User: The target is the tellurite resistance protein TerB from Gammaproteobacteria.

Target sequence: MFLNLLPKKERQYFLNLARYAMGLNGECKSEELEIYHSFVHECDLHGYQAKTGNKPVAESIDALAAGEIGQRKAVMIELCGILLADSAICANERAFIDRLTEAFGLEAFEVRRIERWVAAMNDLVAEGYRMVEA

Starting minibinder: MSRRALRALPMAVWRIGQRLPQVPDDPKVISDLINGLENAYSSVESYLRNNPDADEEDKRLARGLLKVLEAMLRELRRRKRRIQQ

Structure prediction before any mutation:
Amino acid sequence: MFLNLLPKKERQYFLNLARYAMGLNGECKSEELEIYHSFVHECDLHGYQAKTGNKPVAESIDALAAGEIGQRKAVMIELCGILLADSAICANERAFIDRLTEAFGLEAFEVRRIERWVAAMNDLVAEGYRMVEA
Amino acid sequence: MSRRALRALPMAVWRIGQRLPQVPDDPKVISDLINGLENAYSSVESYLRNNPDADEEDKRLARGLLKVLEAMLRELRRRKRRIQQ
Repeated sequence: MFLNLLPKKERQYFLNLARYAMGLNGECKSEELEIYHSFVHECDLHGYQAKTGNKPVAESIDALAAGEIGQRKAVMIELCGILLADSAICANERAFIDRLTEAFGLEAFEVRRIERWVAAMNDLVAEGYRMVEA
Repeated sequence: MSRRALRALPMAVWRIGQRLPQVPDDPKVISDLINGLENAYSSVESYLRNNPDADEEDKRLARGLLKVLEAMLRELRRRKRRIQQ
């Protein structure tokens, strides 16, 4: 949704974090690759292979943390979309949100607002697909 | 397919659909996208087959996703044929 706010290099760092986030619940299934590909298309980075080792992830967080506040919030919105997709969040996923909150210098109330907005947006989109089923 | 993956697909499919006209006319890019959407379609179809007693709202979501995925695949397959002529 908001990835056009990021310069191209920052989009690569985002894709690393997006791919990493998808594996935090202990699974990396073929369905999750389609979700990753949706971000690749929005980022206009066709064929980019995300780097998800501990060092690339830390470097990606640091690089994005240096961005403008609107860019940092955009990254948090998009990553929350991955992490909150089914309303259930595991300890690893919660820890990742907390790590990003601290690194990005975001206030707790801003992150809670982002989480509420993401949950509402996911619900509205899902309802759209349910409406067209009939 | 997990319920989590089913719940994550709506935004992913919507994101792809929003940018479908901007997908490059590159056979590899279009083929990779088709393959990914076919995998999503199969996974959603398998969810319905394997979970007949799932919540009705999740079944409606799955059927809506299949409808949209089918339309997207028809468009992309048409584009792929034109590129390869």

Expert: All structures and outcomes here are model predictions, untested by experiment.

User: The first step changes the binder's methionine 11 to glutamate and leucine 61 to methionine. Does it bind better or worse?

Expert: Far worse, by prediction, with no reliable placement on the target. Originally, binder Met11 rests against the target's Met1 and Val125, and binder Leu61 against the target's Ala126 and Tyr129. A charge probably suits the first, nonpolar patch poorly, though either mutation could be responsible. The starting design remains the incumbent, the best so far.

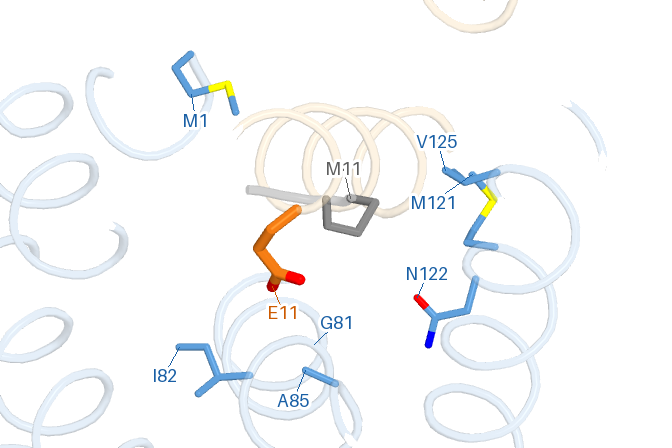
Methionine 11 to glutamate, with the old side chain gray, the new one orange, and target residues including Met1 and Val125 blue. Each close-up shows one of several predicted models, with close polar atoms joined by dashes; only those that persist from model to model count as bonds in the text.

User: Would arginine 4 to glutamate, leucine 37 to valine and arginine 63 to leucine be preferred over the incumbent?

Expert: No, the incumbent is predicted to bind far better, and the variant has no convincing pose. Binder Arg4 forms salt bridges with the target's Asp86 and Glu93, and binder Arg63 with its Glu133, while binder Leu37 is peripheral. Reversing one charge and deleting another plausibly undoes that pairing.

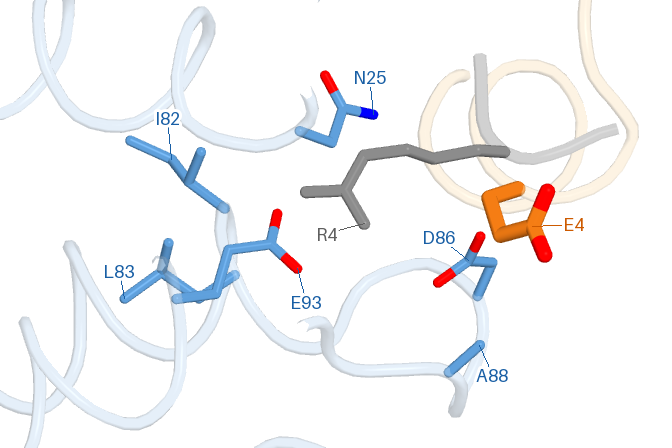
Arginine 4 to glutamate, overlaid on the earlier pose near target Asp86 and Glu93.

User: Before I order valine 29 to isoleucine with alanine 40 to serine, does the pair hurt binding?

Expert: No, it is predicted to help, and both mutations enter the incumbent. On binder helix 2, position 29 still leans on the target's His46, and position 40 still grazes its Glu34. The larger isoleucine may fit more snugly, but these unchanged contacts don't explain the gain.

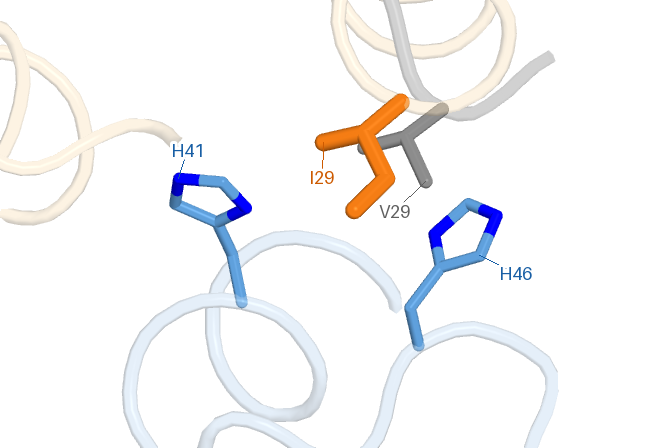
Valine 29 to isoleucine beside target His41 and His46.

User: Is binding better or worse with tryptophan 14 to phenylalanine and glycine 36 to threonine?

Expert: Neither; predicted binding is about the same, so the incumbent stays. Either aromatic residue at binder position 14 meets the target's Val125 and makes a backbone hydrogen bond to its Tyr129. Binder Thr36 reaches the target's Glu34 more fully than glycine, without a net benefit here.

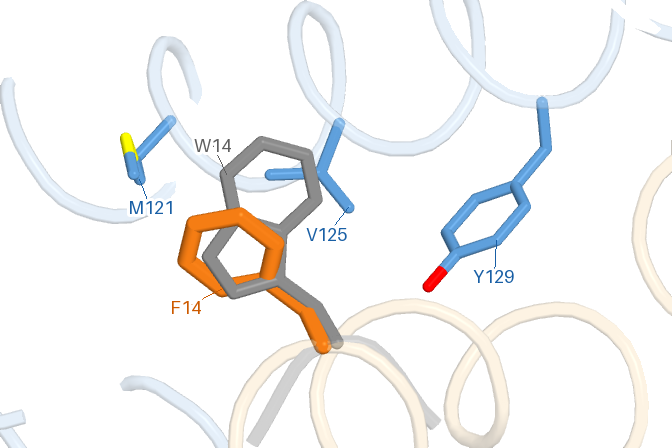
Tryptophan 14 to phenylalanine near target Met121, Val125 and Tyr129.

User: Would you favor valine 13 to arginine, leucine 33 to isoleucine and glutamate 57 to glutamine?

Expert: No, the incumbent's computed binding is far better, and the variant cannot be placed with confidence. Binder Val13 lies against the target's Tyr129, where a long, charged arginine may not fit. Binder Glu57 has a salt bridge to the target's Arg130 that glutamine cannot keep, and binder Leu33 only brushes the target's His41. The causes can't be separated.

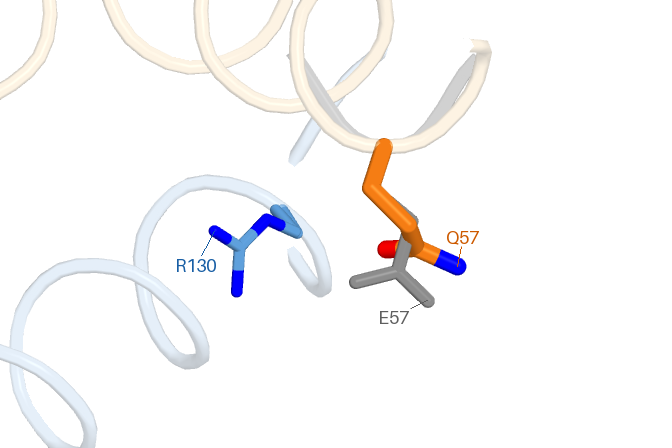
Glutamate 57 to glutamine beside target Arg130.

User: Is there any harm in ordering proline 10 to glutamate, methionine 11 to arginine and aspartate 32 to serine?

Expert: Yes, predicted binding suffers badly, and no dependable pose emerges. Binder Pro10 and Met11 cover the target's Tyr129, Val125 and Met1, whereas binder Asp32 has no consistent partner. As in the first step, putting charge against this largely nonpolar surface is a likely problem.

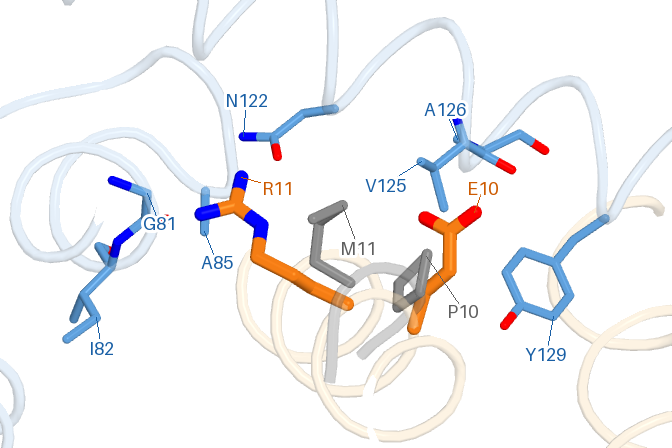
Proline 10 to glutamate and methionine 11 to arginine, overlaid on the earlier pose near target Val125 and Tyr129.

User: Does alanine 12 to phenylalanine with isoleucine 29 to valine bind better or worse?

Expert: Worse, in the model. Binder Phe12 keeps alanine's contact with the target's Ile35 and adds its Phe39, but binder Arg15 loses its hold on the target's Ser38 and Phe39, suggesting that the ring crowds it out. Binder Val29 also loses the target's His46, so both mutations are suspects.

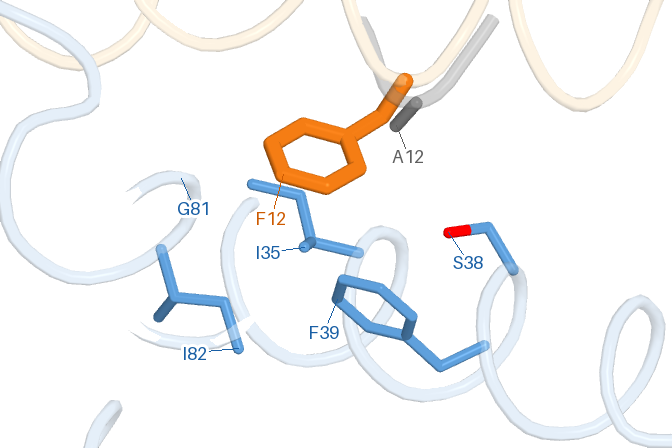
Alanine 12 to phenylalanine among target Ile35, Ser38 and Phe39.

User: Would valine 23 to tyrosine with glycine 64 to arginine beat the incumbent?

Expert: No, the incumbent is expected to bind far better, and the variant's placement is uncertain. Val23, in a binder loop, skims the target's His41. Gly64, on binder helix 3, lies just within reach of the target's Tyr129, Val132 and Glu133. Both replacements add bulk, and there may be no room for arginine there.

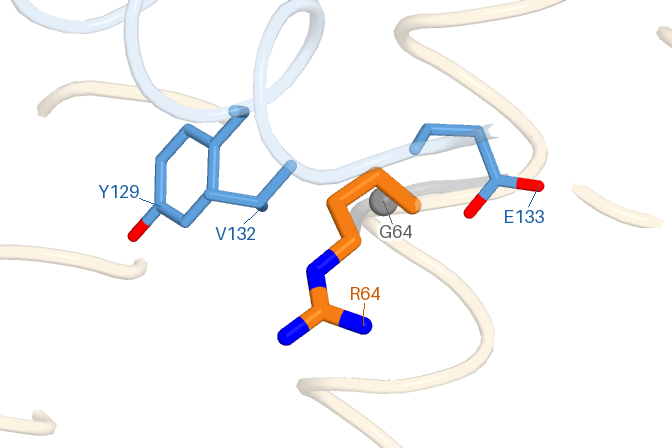
Glycine 64 to arginine near target Tyr129, Val132 and Glu133.

User: Before asparagine 39 to aspartate and leucine 61 to phenylalanine go on the order sheet, do they hurt?

Expert: Yes, modelled binding drops sharply. Binder Phe61 retains the target's Ala126 and Tyr129 and adds its Arg130, but binder Glu57 loses its backbone hydrogen bond to that arginine. The ring may be displacing its neighbors. Binder Asp39 also gives up asparagine's faint contact with the target's Glu34, perhaps through charge repulsion.

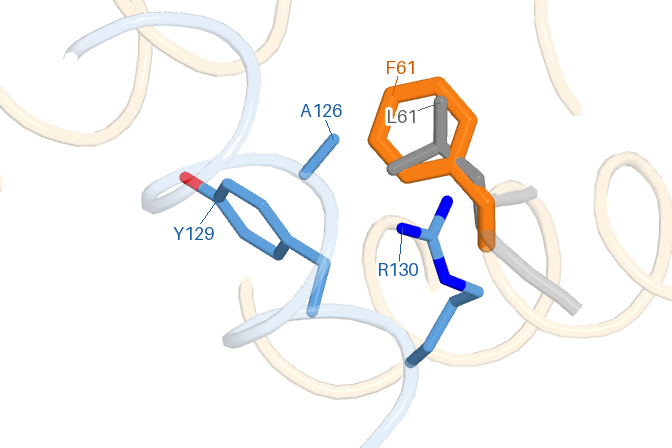
Leucine 61 to phenylalanine against target Ala126, Tyr129 and Arg130.

User: Better or worse with serine 2 to methionine and glutamate 57 to phenylalanine?

Expert: Far worse in the prediction, which finds no trustworthy pose. Binder Ser2 has no stable target contact, so suspicion falls more on binder Glu57. It pairs with the target's Arg130, and a bulky nonpolar ring may be a poor match for that charged spot.

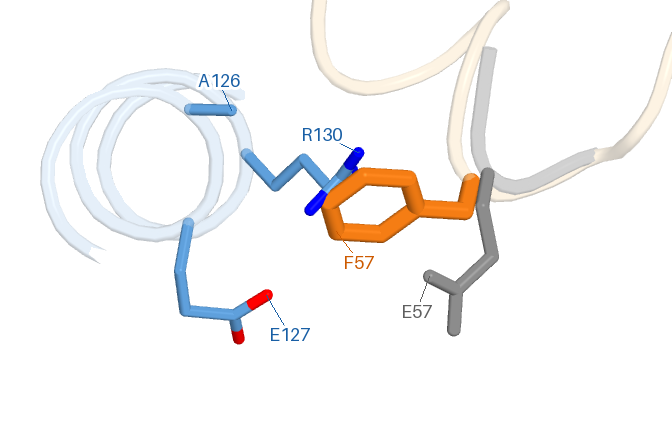
Glutamate 57 to phenylalanine, overlaid on the earlier pose near target Ala126, Glu127 and Arg130.

User: Would alanine 5 to glycine, glycine 36 to threonine and glutamate 57 to serine be preferred?

Expert: Yes, this variant is predicted to bind better and becomes the incumbent. Binder Ser57 trades the salt bridge to the target's Arg130 for a hydrogen bond, keeps the backbone bond, and removes a negative charge near the target's Glu127. Binder Thr36 meets the target's Glu34 and hydrogen-bonds to its His37, while binder Gly5 stays marginal.

Less repulsion and new hydrogen bonds may both help, but no mutation earns sole credit. Glutamine and phenylalanine also remove that charge, and threonine appears in an earlier neutral step, each alongside other changes.

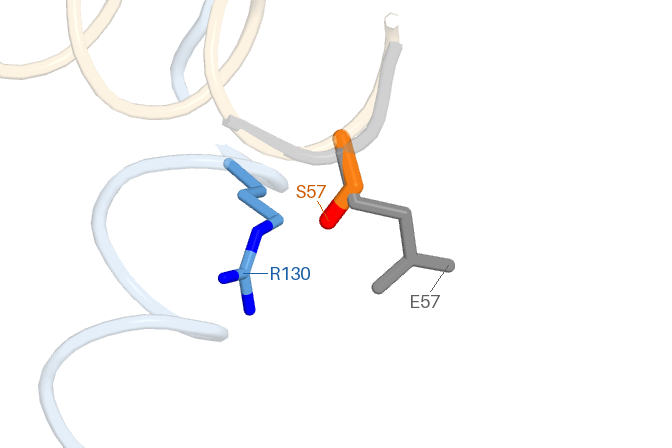
Glutamate 57 to serine beside target Arg130.

User: If I order arginine 19 to glutamine with leucine 20 to phenylalanine, does binding suffer?

Expert: Yes, it is predicted to weaken. Binder Arg19 lies along the target's His41 and Glu42 and forms a salt bridge with its Asp44. Glutamine holds only Glu42, hydrogen-bonding to its backbone, and binder Phe20 loses leucine's light touch on His41. The missing positive charge probably matters beside these acidic residues.

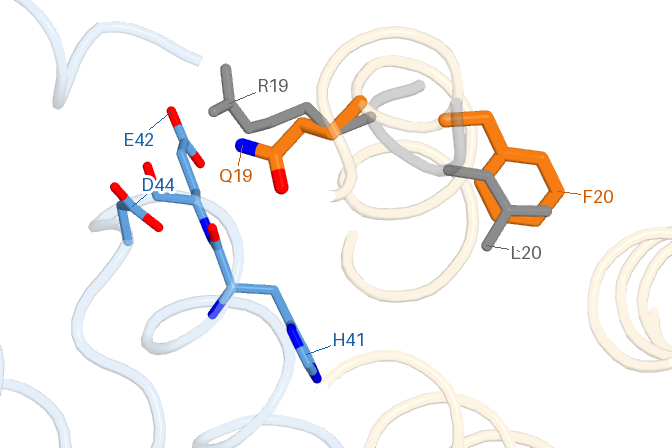
Arginine 19 to glutamine and leucine 20 to phenylalanine near target His41, Glu42 and Asp44.

User: How do serine 2 to glutamine, valine 23 to proline and lysine 67 to glutamine compare with the incumbent?

Expert: Computed binding is far worse. Binder Gln2 loses serine's hydrogen bond to the target's Glu27 backbone, and binder Pro23 leaves the target's His41. Binder Arg15 and Arg19 shed contacts too. Binder Gln67 keeps the bond to the target's Val132 backbone and adds one to its Ala134, so the damage may arise elsewhere.

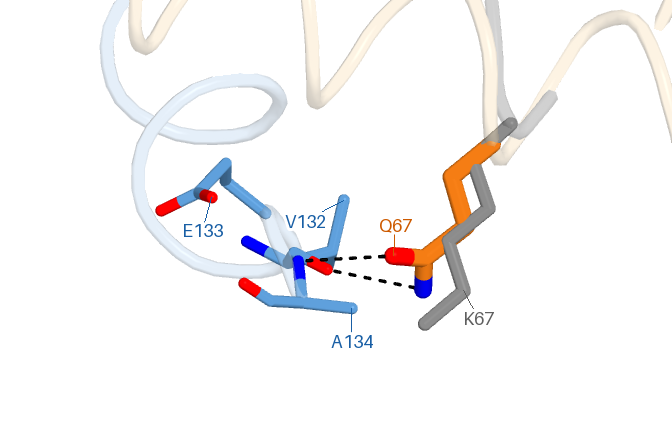
Lysine 67 to glutamine near target Val132, Glu133 and Ala134.

User: Would leucine 9 to methionine, valine 23 to leucine and leucine 61 to phenylalanine be the better choice?

Expert: No, predicted binding strongly favors the incumbent. Binder position 9 stays peripheral, and binder Leu23 loosens the contact with the target's His41. Binder Phe61 again reaches the target's Arg130 while binder position 57 loses its backbone bond there. That repetition suggests phenylalanine is too bulky, although it never appears alone.

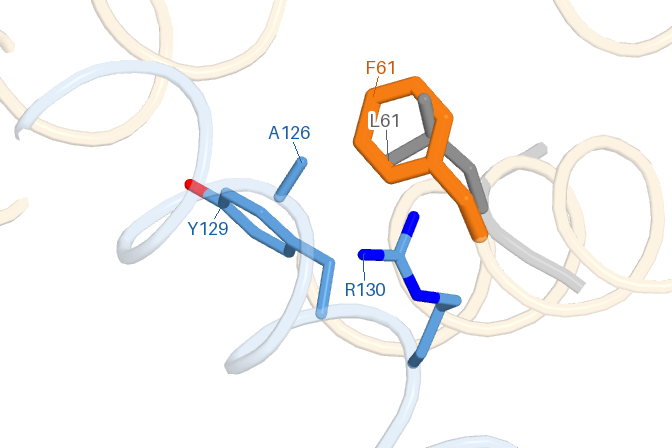
Leucine 61 to phenylalanine with target Ala126, Tyr129 and Arg130.

User: Before I order proline 10 to leucine and methionine 11 to leucine, is there a cost?

Expert: Yes, expected binding is weaker. Binder Leu10 spreads across the target's Val125, Ala126 and Tyr129 but lacks proline's backbone hydrogen bond to that tyrosine. Binder Leu11 keeps the target's Val125 and exchanges its Met1 for Asn122. Extra nonpolar contact may not repay the lost bond, though other contacts shift too.

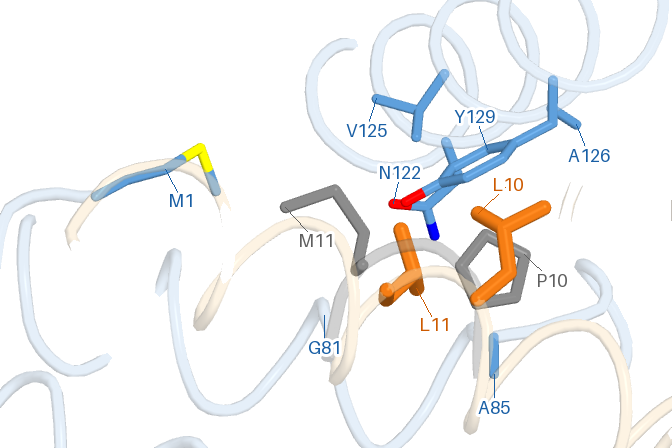
Proline 10 to leucine and methionine 11 to leucine near target Asn122, Val125 and Tyr129.

User: Does proline 10 to glycine with leucine 65 to methionine bind better or worse?

Expert: Better, by prediction, and both mutations are kept. Binder Gly10 gives up proline's ring contact with the target's Tyr129 but preserves the backbone hydrogen bond. Binder Met65 sits against the same tyrosine, as leucine does. Binder Arg4 and Arg7 gain contacts with the target's Ala85, while some others disappear, including binder Val13's with the tyrosine. The more flexible residues may let the helices settle better, but their contributions aren't separable.

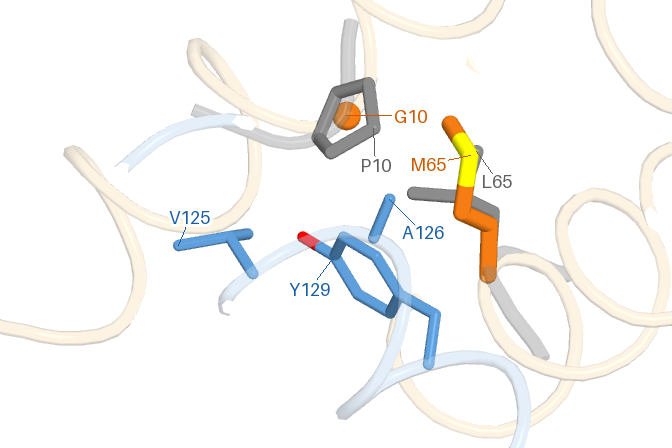
Proline 10 to glycine and leucine 65 to methionine near target Val125, Ala126 and Tyr129.

User: Which design is best overall?

Expert: The incumbent, carrying Gly5, Gly10, Ile29, Thr36, Ser40, Ser57 and Met65. It is predicted to bind far better than the start, with a confidently modelled interface.

Final sequence: MSRRGLRALGMAVWRIGQRLPQVPDDPKIISDLINTLENSYSSVESYLRNNPDADESDKRLARGMLKVLEAMLRELRRRKRRIQQ

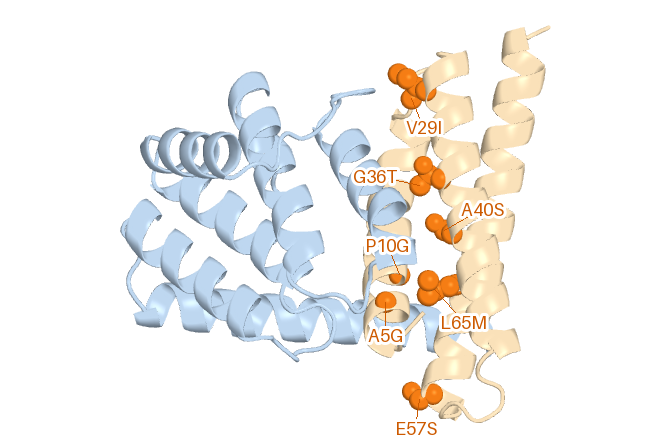
The final complex, with the target pale blue, the binder pale orange and side chains that differ from the start as orange spheres.

User: What does this target want from a binder?

Expert: The predictions favor arginines facing its acidic patches: binder Arg4 at the target's Asp86 and Glu93, Arg15 and Arg19 at its Glu42 and Asp44, and Arg60 and Arg63 at its Glu133. Around the target's Val125, Ala126 and Tyr129, they favor nonpolar binder residues, namely Met11, Leu61, Met65, Val68 and an aromatic at 14, with backbone hydrogen bonds from positions 10 and 14. Small hydroxyl side chains at binder positions 36 and 57 appear to suit the target's His37 and Arg130, and isoleucine at 29 its His46.

They disfavor variants that put charge at binder positions 10, 11 or 13, add large side chains at 12, 57, 61 or 64, or remove salt-bridging arginines. Because every step combines mutations, each of these preferences is an inference.